Side-chain requirements of an antibody Fv modelled against a HicB family antitoxin

The site posed the problem of pairing a crowd of carboxylates, spread over strands and loops, while also covering the nonpolar side chains of an adjoining helix. The target was a type II toxin-antitoxin system HicB family antitoxin from Aliikangiella, possibly a single domain of it. All structures and binding effects described here were computed, and none was measured.

Target sequence: MLIYKGFIGQIDYDSETHRLVGEVVNSVDLLEFDGNSAEEIKLNFQRCVDEYLDFQKEMIGVSPTPFVGNFTICLSTDKQDKVIKAAQSQGESVSHWLNRRVDSYLSRYFSKKIA

Starting Fv: VH: EVQLQESGPSLVKPSQTLSLTCSVTGDSKFSNRSSWIRKFPGNKLEYMGYIRYGGRTRYHPSLKSRISITRDTSKNQYYLQLNSVTTEDTATYYCARFLGVYWGQGTSVTVSS VL: DIVLTQSPATLSVTPGDSVSLSCRASQSVGELLHWYQQKSHESPRLLIKYASTLISGIPSRFSGSGSGTDFTLSINSVETEDFGMYFCQQGYKRTLTFGGGTKLEIK

Predicted starting complex, target first:
Amino acid sequence: MLIYKGFIGQIDYDSETHRLVGEVVNSVDLLEFDGNSAEEIKLNFQRCVDEYLDFQKEMIGVSPTPFVGNFTICLSTDKQDKVIKAAQSQGESVSHWLNRRVDSYLSRYFSKKIA
Amino acid sequence: EVQLQESGPSLVKPSQTLSLTCSVTGDSKFSNRSSWIRKFPGNKLEYMGYIRYGGRTRYHPSLKSRISITRDTSKNQYYLQLNSVTTEDTATYYCARFLGVYWGQGTSVTVSS
Amino acid sequence: DIVLTQSPATLSVTPGDSVSLSCRASQSVGELLHWYQQKSHESPRLLIKYASTLISGIPSRFSGSGSGTDFTLSINSVETEDFGMYFCQQGYKRTLTFGGGTKLEIK
Repeated sequence: MLIYKGFIGQIDYDSETHRLVGEVVNSVDLLEFDGNSAEEIKLNFQRCVDEYLDFQKEMIGVSPTPFVGNFTICLSTDKQDKVIKAAQSQGESVSHWLNRRVDSYLSRYFSKKIA
Repeated sequence: EVQLQESGPSLVKPSQTLSLTCSVTGDSKFSNRSSWIRKFPGNKLEYMGYIRYGGRTRYHPSLKSRISITRDTSKNQYYLQLNSVTTEDTATYYCARFLGVYWGQGTSVTVSS
Repeated sequence: DIVLTQSPATLSVTPGDSVSLSCRASQSVGELLHWYQQKSHESPRLLIKYASTLISGIPSRFSGSGSGTDFTLSINSVETEDFGMYFCQQGYKRTLTFGGGTKLEIK
């Protein structure tokens, strides 16, 4: 895994295309990067993060904080298999797939405060 | 200060290839999401696709067989090709930078015999 | 793909009125819902990101709310410069989509 300015970049092998791809696993937005070598994909990870930070500073007026901390959960083998297959079918990493579903649930859970 | 400018033909015949250029000035950084978006008559917007720093693309599924987005980083330009156009491809075409902050002025393209 | 349904299609108002524009997603997009304005003969302009975060330089009479599937753009005391098209856009899926738009026009 790559780390830059608190953001964590996970590099994966896409078995369908036989190519290296990357994703930031602790950002609110879907931040993808790629490259044709280990050096290039590391550089492009850093450039992707820098562009994201520049956007947040210029347009929103705050520096974004990446998600801090990790949770370890234990899932049954059956649930792990289902989660892996579901993430693959959406073209997402397991981490990103899970975070989006948790975001969706939390949004519904707290939406009852609408006046 | 970033400026984007679309250029290309305003009229294309059916079955031909539409080719557009986006020129970027005022920013030395090439965006990791250099995008093409079009607006149809009737004010409907379609996100066509984008290209990333490593040259990988992501396209709208309905266009995947006909679309190509490429770039030339030395010229700070990126390009749209849309093959086998029909009258349904008549639209205003915009280039846009990552996260939708910077847009070109748009270029109107009519597909007609 | 995620379908975004905007309502009403057209909203006719007098300057000074306060209005709300609706965007409903076919599935949850969390807070990754963004609002754009497009005036005649202009390019779209980003107003609000992440459902409720006002973009720098956008007047404070614009605000956004909602999460999941139901989102609202509000304009408090519409000014003459606000007439035009308003679009929502989701950034939740890799295939980005726009809503059908709401036209805000003078009554």

Numbering ran sequentially along each chain. Binder residues are marked HC (heavy chain) or LC (light chain), and unmarked residues belong to the target. In the starting model, HC R52, HC R58 and LC R94 formed salt bridges with E32, CDR-H1 reached E51, and CDR-H3 and CDR-L2 lay against F55, M59 and I60. Each mutant was compared with its parent sequence, the best design up to that point.

LC I55->L altered a CDR-L2 residue that rested on M59. The mutation left the predicted hold on the target about as it was, and the parent sequence was kept. Leucine also rested on M59, suggesting that either isomer could supply this nonpolar contact.

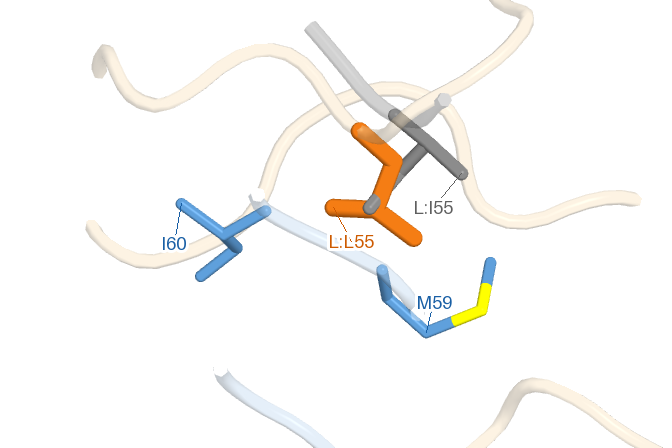
LC I55->L beside M59 and I60, with the old side chain gray, the new one orange and target residues blue. Only one of the repeated predictions is pictured each time, with dashes for its possible hydrogen bonds; only those that persist from model to model count as bonds in the text.

HC R56->A + LC G91->S changed a CDR-H2 arginine that lay against D34 and hydrogen-bonded to it through the backbone, and a CDR-L3 glycine with no steady contact. With both mutations, the Fv was predicted to bind better, and this became the parent sequence. HC A56 retained the D34 contacts, LC S91 hydrogen-bonded to D29, and HC R33 gained a hydrogen bond to the L30 backbone. The arginine side chain appeared dispensable, but neither mutation could be credited alone.

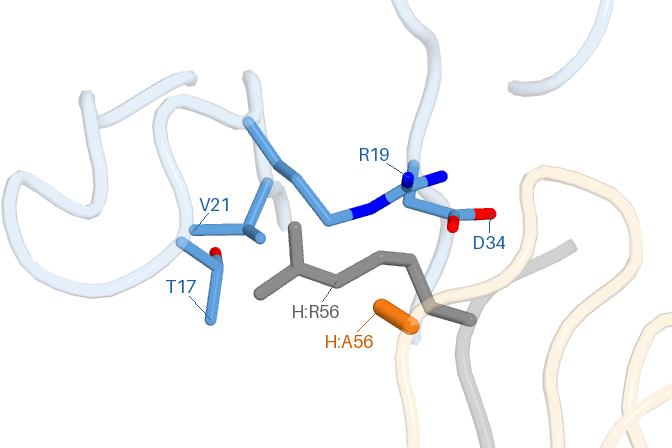
HC R56->A with T17, R19, V21 and D34.

HC N32->S shortened a CDR-H1 residue that hydrogen-bonded to the E32 backbone and touched C48. In terms of predicted binding, it was an improvement, and it was carried forward. Serine kept the C48 contact and hydrogen-bonded to E51 through both side chain and backbone, while HC F30 gained contact with N44. The smaller residue probably seated the loop better against the helix, offsetting the loss of the salt bridge between HC R58 and E32.

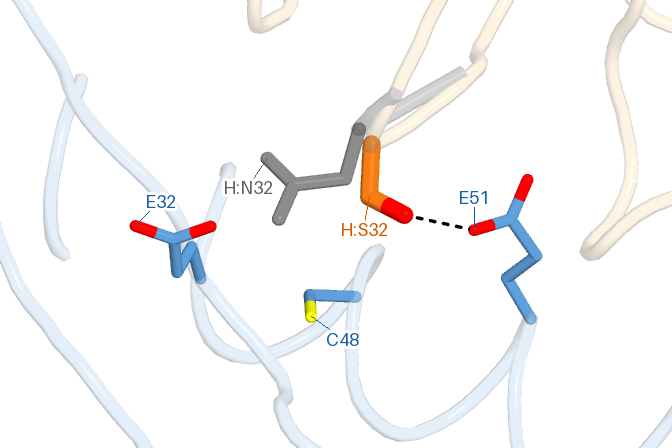
HC N32->S with E32, C48 and E51.

HC G54->R + LC E31->L replaced a CDR-H2 glycine whose backbone hydrogen-bonded to R19, D34 and N36, and a CDR-L1 glutamate without a steady partner. The model indicated severely impaired binding, and the pair was dropped. The Fv took a different pose, with HC R54 on V21 and salt-bridged to E32, and LC L31 still unengaged. Disruption of the closely fitted glycine turn was the likelier cause, although it was not tested alone.

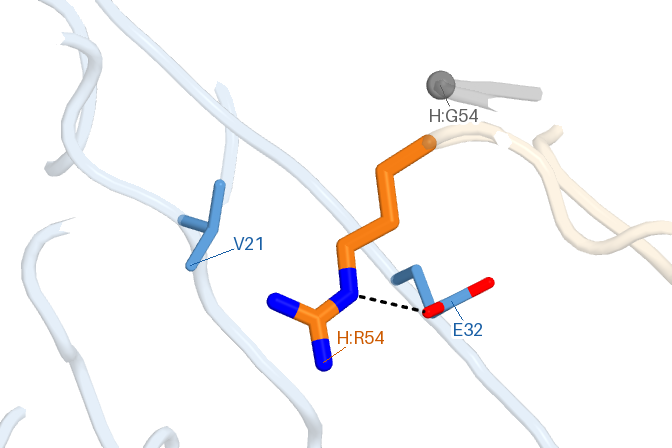
HC G54->R with V21 and E32.

HC R52->S removed a CDR-H2 side chain that lay along E32 and formed a salt bridge with it. Of the two sequences, the parent was by far the better predicted binder, and it was retained. Serine still touched E32, but the pose shifted and HC F30 lost N44, R47 and C48. Both charge and bulk had gone, and serine may have been too small to support the loop against the strand.

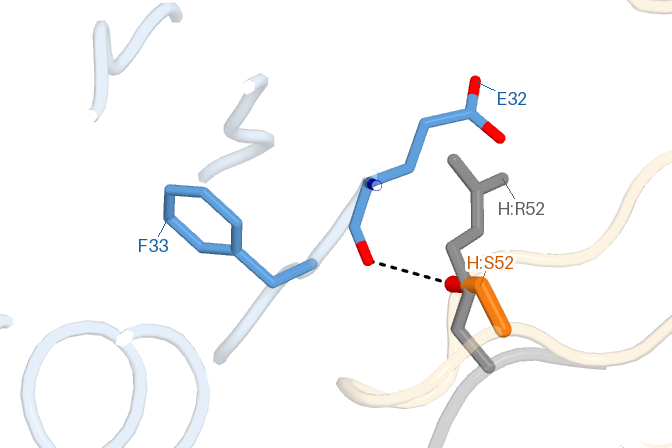
HC R52->S with E32 and F33.

HC R33->T + HC G55->K changed a CDR-H1 arginine that bonded to E32 and the L30 backbone, and a CDR-H2 glycine whose backbone hydrogen-bonded to D34. The pair left the modelled hold much looser and was discarded. HC T33 only grazed E51, and although HC K55 kept the backbone bond, the pose shifted and HC F30 left the helix. Either the lost arginine contacts or a strained turn could have been responsible.

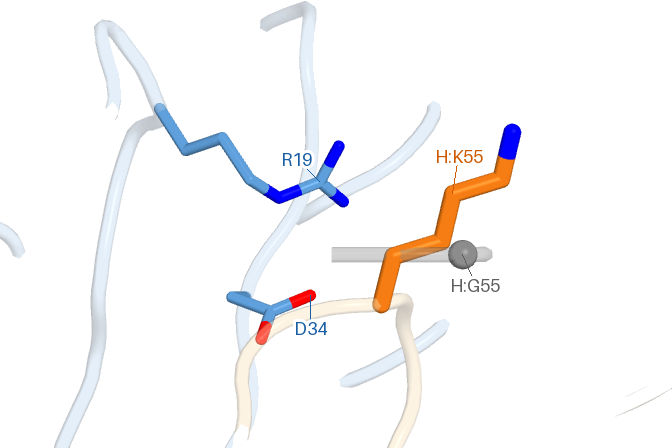
HC G55->K with R19 and D34.

HC Y53->G + LC E31->Q removed a CDR-H2 ring that only brushed D34, N44 and R47, and neutralized the unpaired CDR-L1 glutamate. With these mutations, the Fv was expected to bind about equally well, so the parent sequence stood. HC G53 made a backbone hydrogen bond to D34, and LC Q31 found no steady partner. Neither original side chain appeared to contribute much.

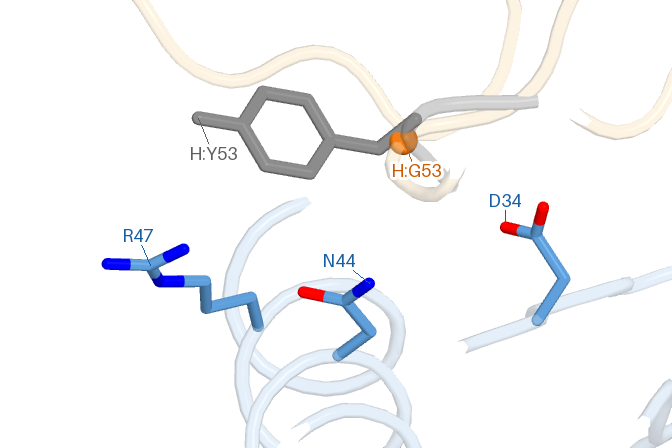
HC Y53->G with D34, N44 and R47.

LC Y50->F + LC S91->R altered a CDR-L2 tyrosine that hydrogen-bonded to D29 and Q56 and lay against D29 and I60, together with the serine that bonded to D29. For predicted binding, this was a large step backward, and it was not kept. LC F50 lay on V28 and D29, and both LC R91 and LC K49 formed salt bridges with D29, but HC L99 lost F55. The new ion pairs apparently could not make up for the missing hydroxyls or the added bulk, whose effects were not separated.

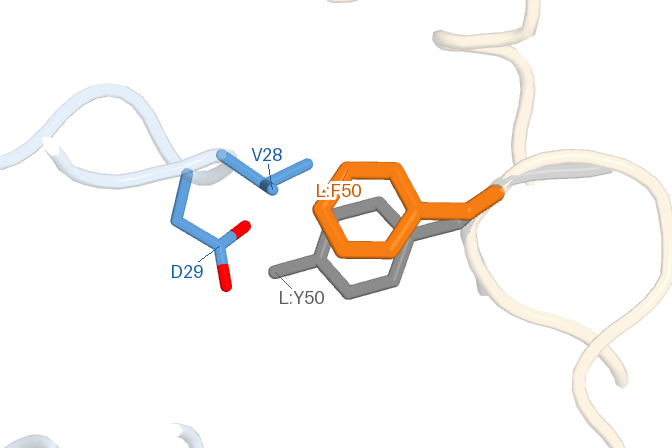
LC Y50->F with V28 and D29.

LC S91->I changed only the serine that hydrogen-bonded to D29. The computed result was greatly impaired binding, and serine was retained. Isoleucine made no steady contact, the pose shifted, and HC L99 and HC V101 lost F55. Together with the arginine mutant, this suggested that the position had little room for a large side chain.

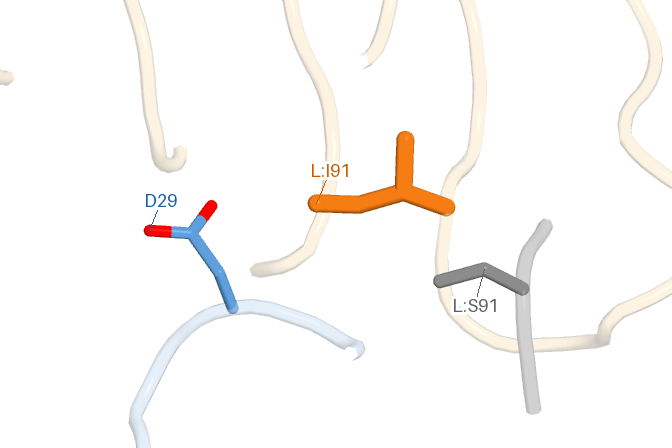
LC S91->I with D29.

HC A56->Y enlarged the alanine that touched D34 and bonded to it through the backbone. Between parent and mutant, the better predicted binder was the parent, which was kept. Tyrosine preserved the D34 contacts, hydrogen-bonded to D14 and reached T17 and V21, while HC Y50 lost its packing against E32. The contacts did not clearly explain the decline, though it agreed with a preference for a small residue here.

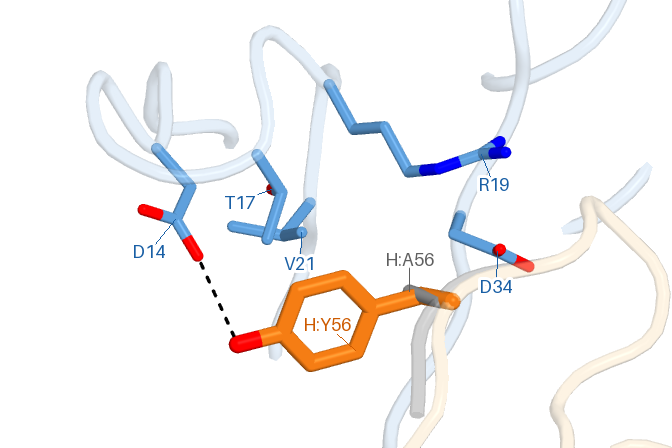
HC A56->Y with D14, T17, R19, V21 and D34.

LC R94->L replaced a CDR-L3 arginine that formed salt bridges with E23 and E32 and lay against L30. The mutation left the predicted hold far looser and was rejected. Leucine kept only the L30 contact, and LC S91 lost its bond to D29. Nonpolar contact alone seemed a poor substitute for a positive charge between the glutamates.

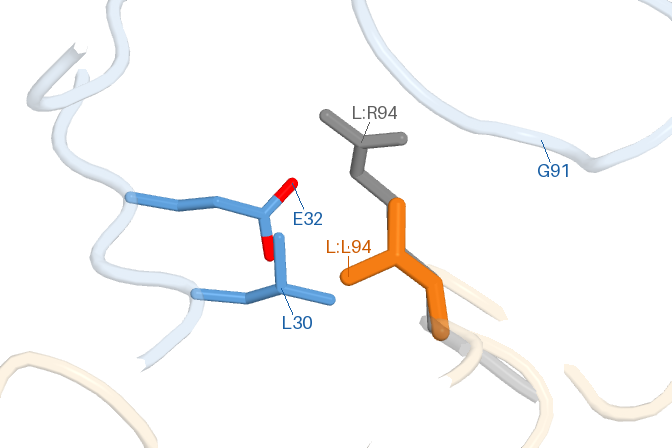
LC R94->L with L30, E32 and G91.

HC F30->V shrank a CDR-H1 residue that covered N44, R47 and C48. With valine, the Fv was predicted to bind much worse, so phenylalanine remained. Valine reached only R47, and HC G54 lost its backbone bond to N36. The broad ring was probably needed to span this face of the helix.

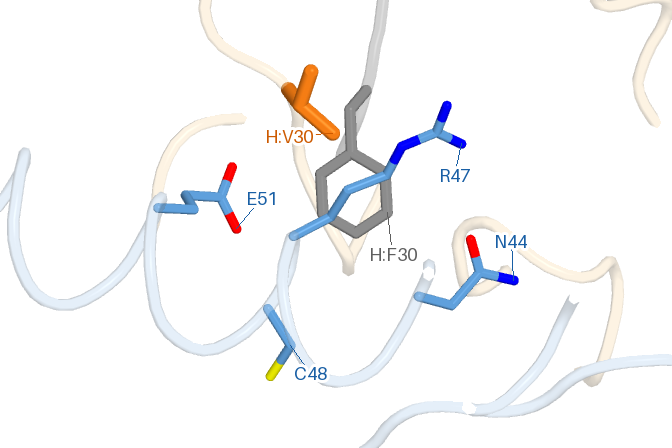
HC F30->V with N44, R47, C48 and E51.

LC E31->I placed a branched nonpolar residue where glutamate had made no steady contact. In modelled binding, it was neither a gain nor a loss, and the parent sequence was unchanged. Isoleucine touched V28, a contact presumably too peripheral to matter.

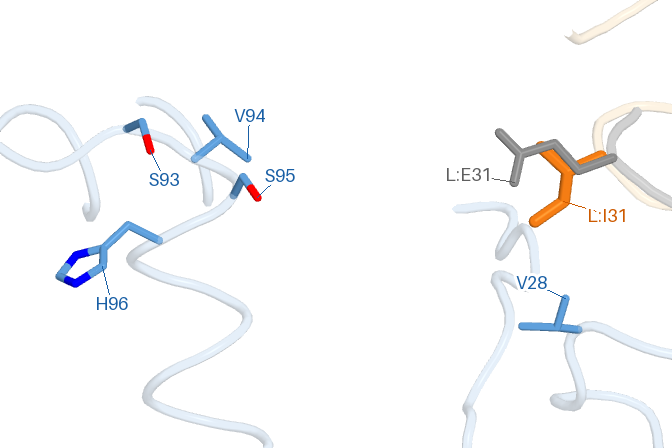
LC E31->I with V28 and the S93 to H96 segment.

HC G55->N added a side chain to the glycine whose backbone bonded to D34. The model gave strongly impaired binding, and glycine was kept. The backbone bond survived, but HC Y53 moved onto R47 and C48, HC F30 lost N44 and C48, and HC S32 lost C48. A similar displacement of HC F30 had accompanied lysine here, suggesting that a side chain in this turn disturbed the neighboring CDR-H1.

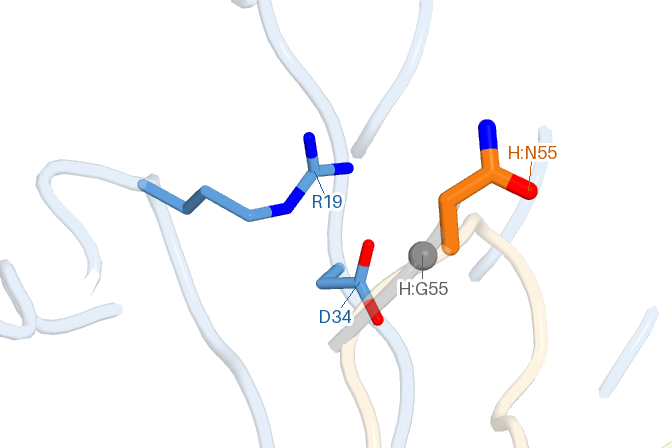
HC G55->N with R19 and D34.

HC R52->L put an uncharged residue in place of the arginine that lay along E32 and paired with it. Of the two, the better predicted binder was the mutant, which became the parent sequence. Leucine spread over E32, F33 and D34, HC R58 regained its salt bridge with E32, and HC S31 hydrogen-bonded to E51, although LC S91 lost its bond to D29. Set beside the serine mutant, this implied that the position needed bulk against the strand more than charge, which nearby arginines could supply.

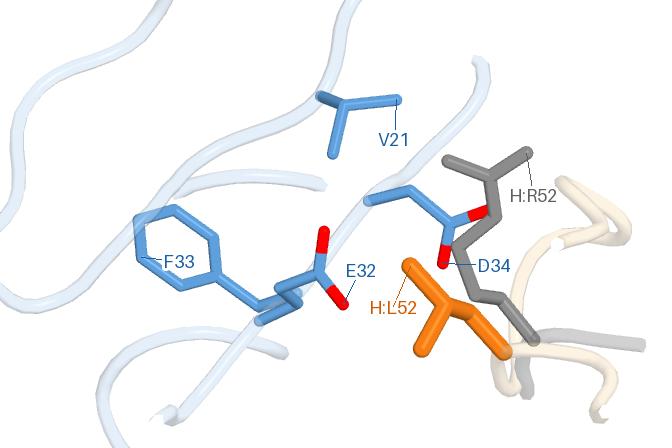
HC R52->L with V21, E32, F33 and D34.

LC E31->S shortened the unengaged CDR-L1 glutamate. It left the computed hold essentially as it was and was not adopted. Serine also lacked a steady contact, consistent with a position at the margin of the interface.

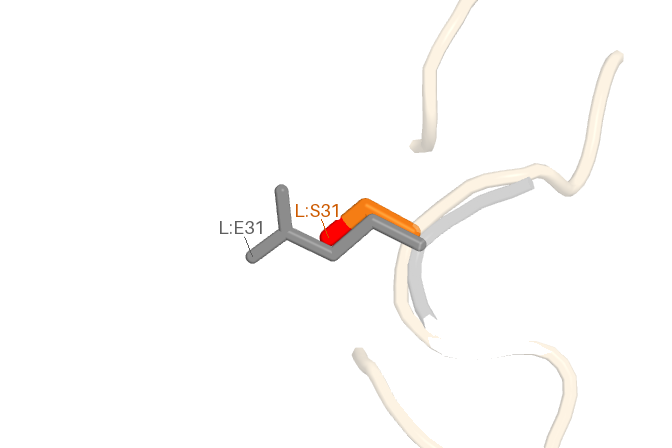
LC E31->S, with no target residue near enough to be drawn.

HC F98->Q replaced a CDR-H3 ring that lay against E51, Y52 and F55. With glutamine, the Fv was expected to bind about as well, and the parent sequence stayed. Glutamine touched and hydrogen-bonded to E51, while HC S32 traded its side-chain bond to E51 for one to the E32 backbone. The polar contact may have balanced the lost aromatic packing.

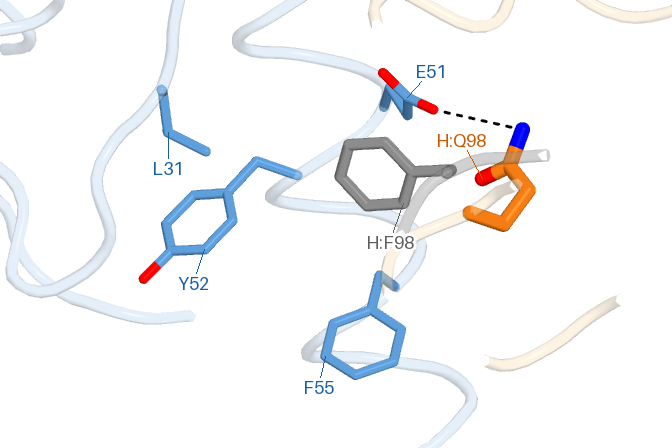
HC F98->Q with L31, E51, Y52 and F55.

LC Y92->F removed the hydroxyl from a CDR-L3 tyrosine that touched and hydrogen-bonded to E92 and R100. For predicted binding, this was neither an advance nor a setback, and tyrosine was retained. Phenylalanine still lay on R100, so the hydrogen bonds, perhaps exposed to solvent, seemed to add little.

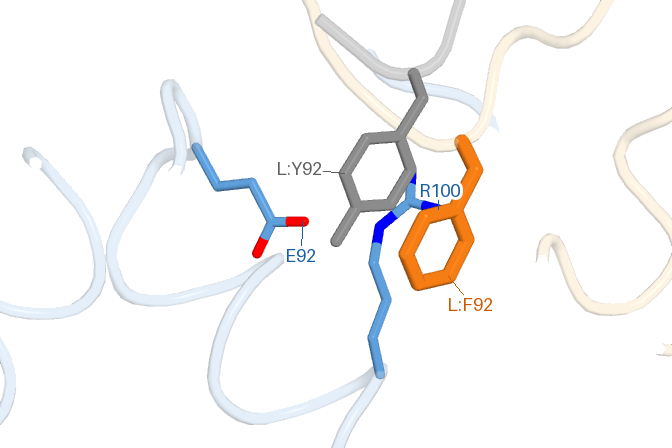
LC Y92->F with E92 and R100.

The best design overall carried HC N32->S + HC R52->L + HC R56->A + LC G91->S. Its interface was modelled with confidence, and its predicted binding was far better than that of the starting Fv.

Final Fv: VH: EVQLQESGPSLVKPSQTLSLTCSVTGDSKFSSRSSWIRKFPGNKLEYMGYILYGGATRYHPSLKSRISITRDTSKNQYYLQLNSVTTEDTATYYCARFLGVYWGQGTSVTVSS VL: DIVLTQSPATLSVTPGDSVSLSCRASQSVGELLHWYQQKSHESPRLLIKYASTLISGIPSRFSGSGSGTDFTLSINSVETEDFGMYFCQQSYKRTLTFGGGTKLEIK

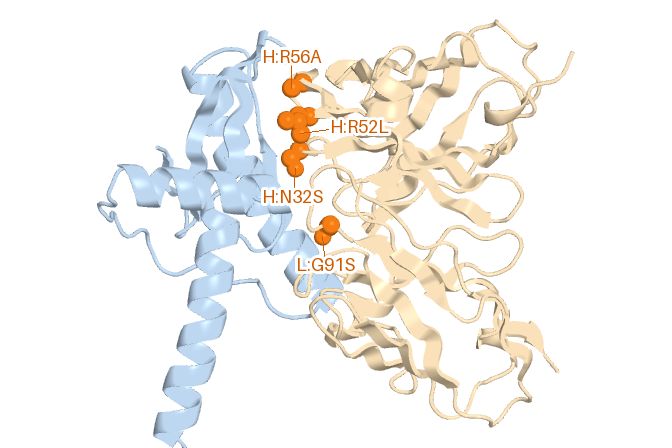
The final complex, with the target pale blue, the binder pale orange and the side chains that differ from the start as orange spheres.

On the target's strands, the predictions favored a positive charge at LC R94 for E23 and E32, and nonpolar bulk at HC L52 across E32 to D34. They also favored a compact turn of HC G54, HC G55 and HC A56 that offered its backbone to D34. On the helix, they favored the ring of HC F30 over N44, R47 and C48, with the small hydroxyl-bearing HC S32 at E51. Near D29, a small residue was preferred at LC position 91, although its hydrogen bond did not persist. HC R33 and LC Y50 appeared worth keeping, but they, like HC G54, were changed only in pairs.

LC positions 31, 55 and 92 and HC positions 53 and 98 tolerated the substitutions tried. The predictions disfavored enlarging the CDR-H2 turn or LC S91, shrinking HC F30, placing serine at HC position 52, and removing the charge of LC R94. New salt bridges and extra contacts did not improve predicted binding when they came at the expense of the existing fit.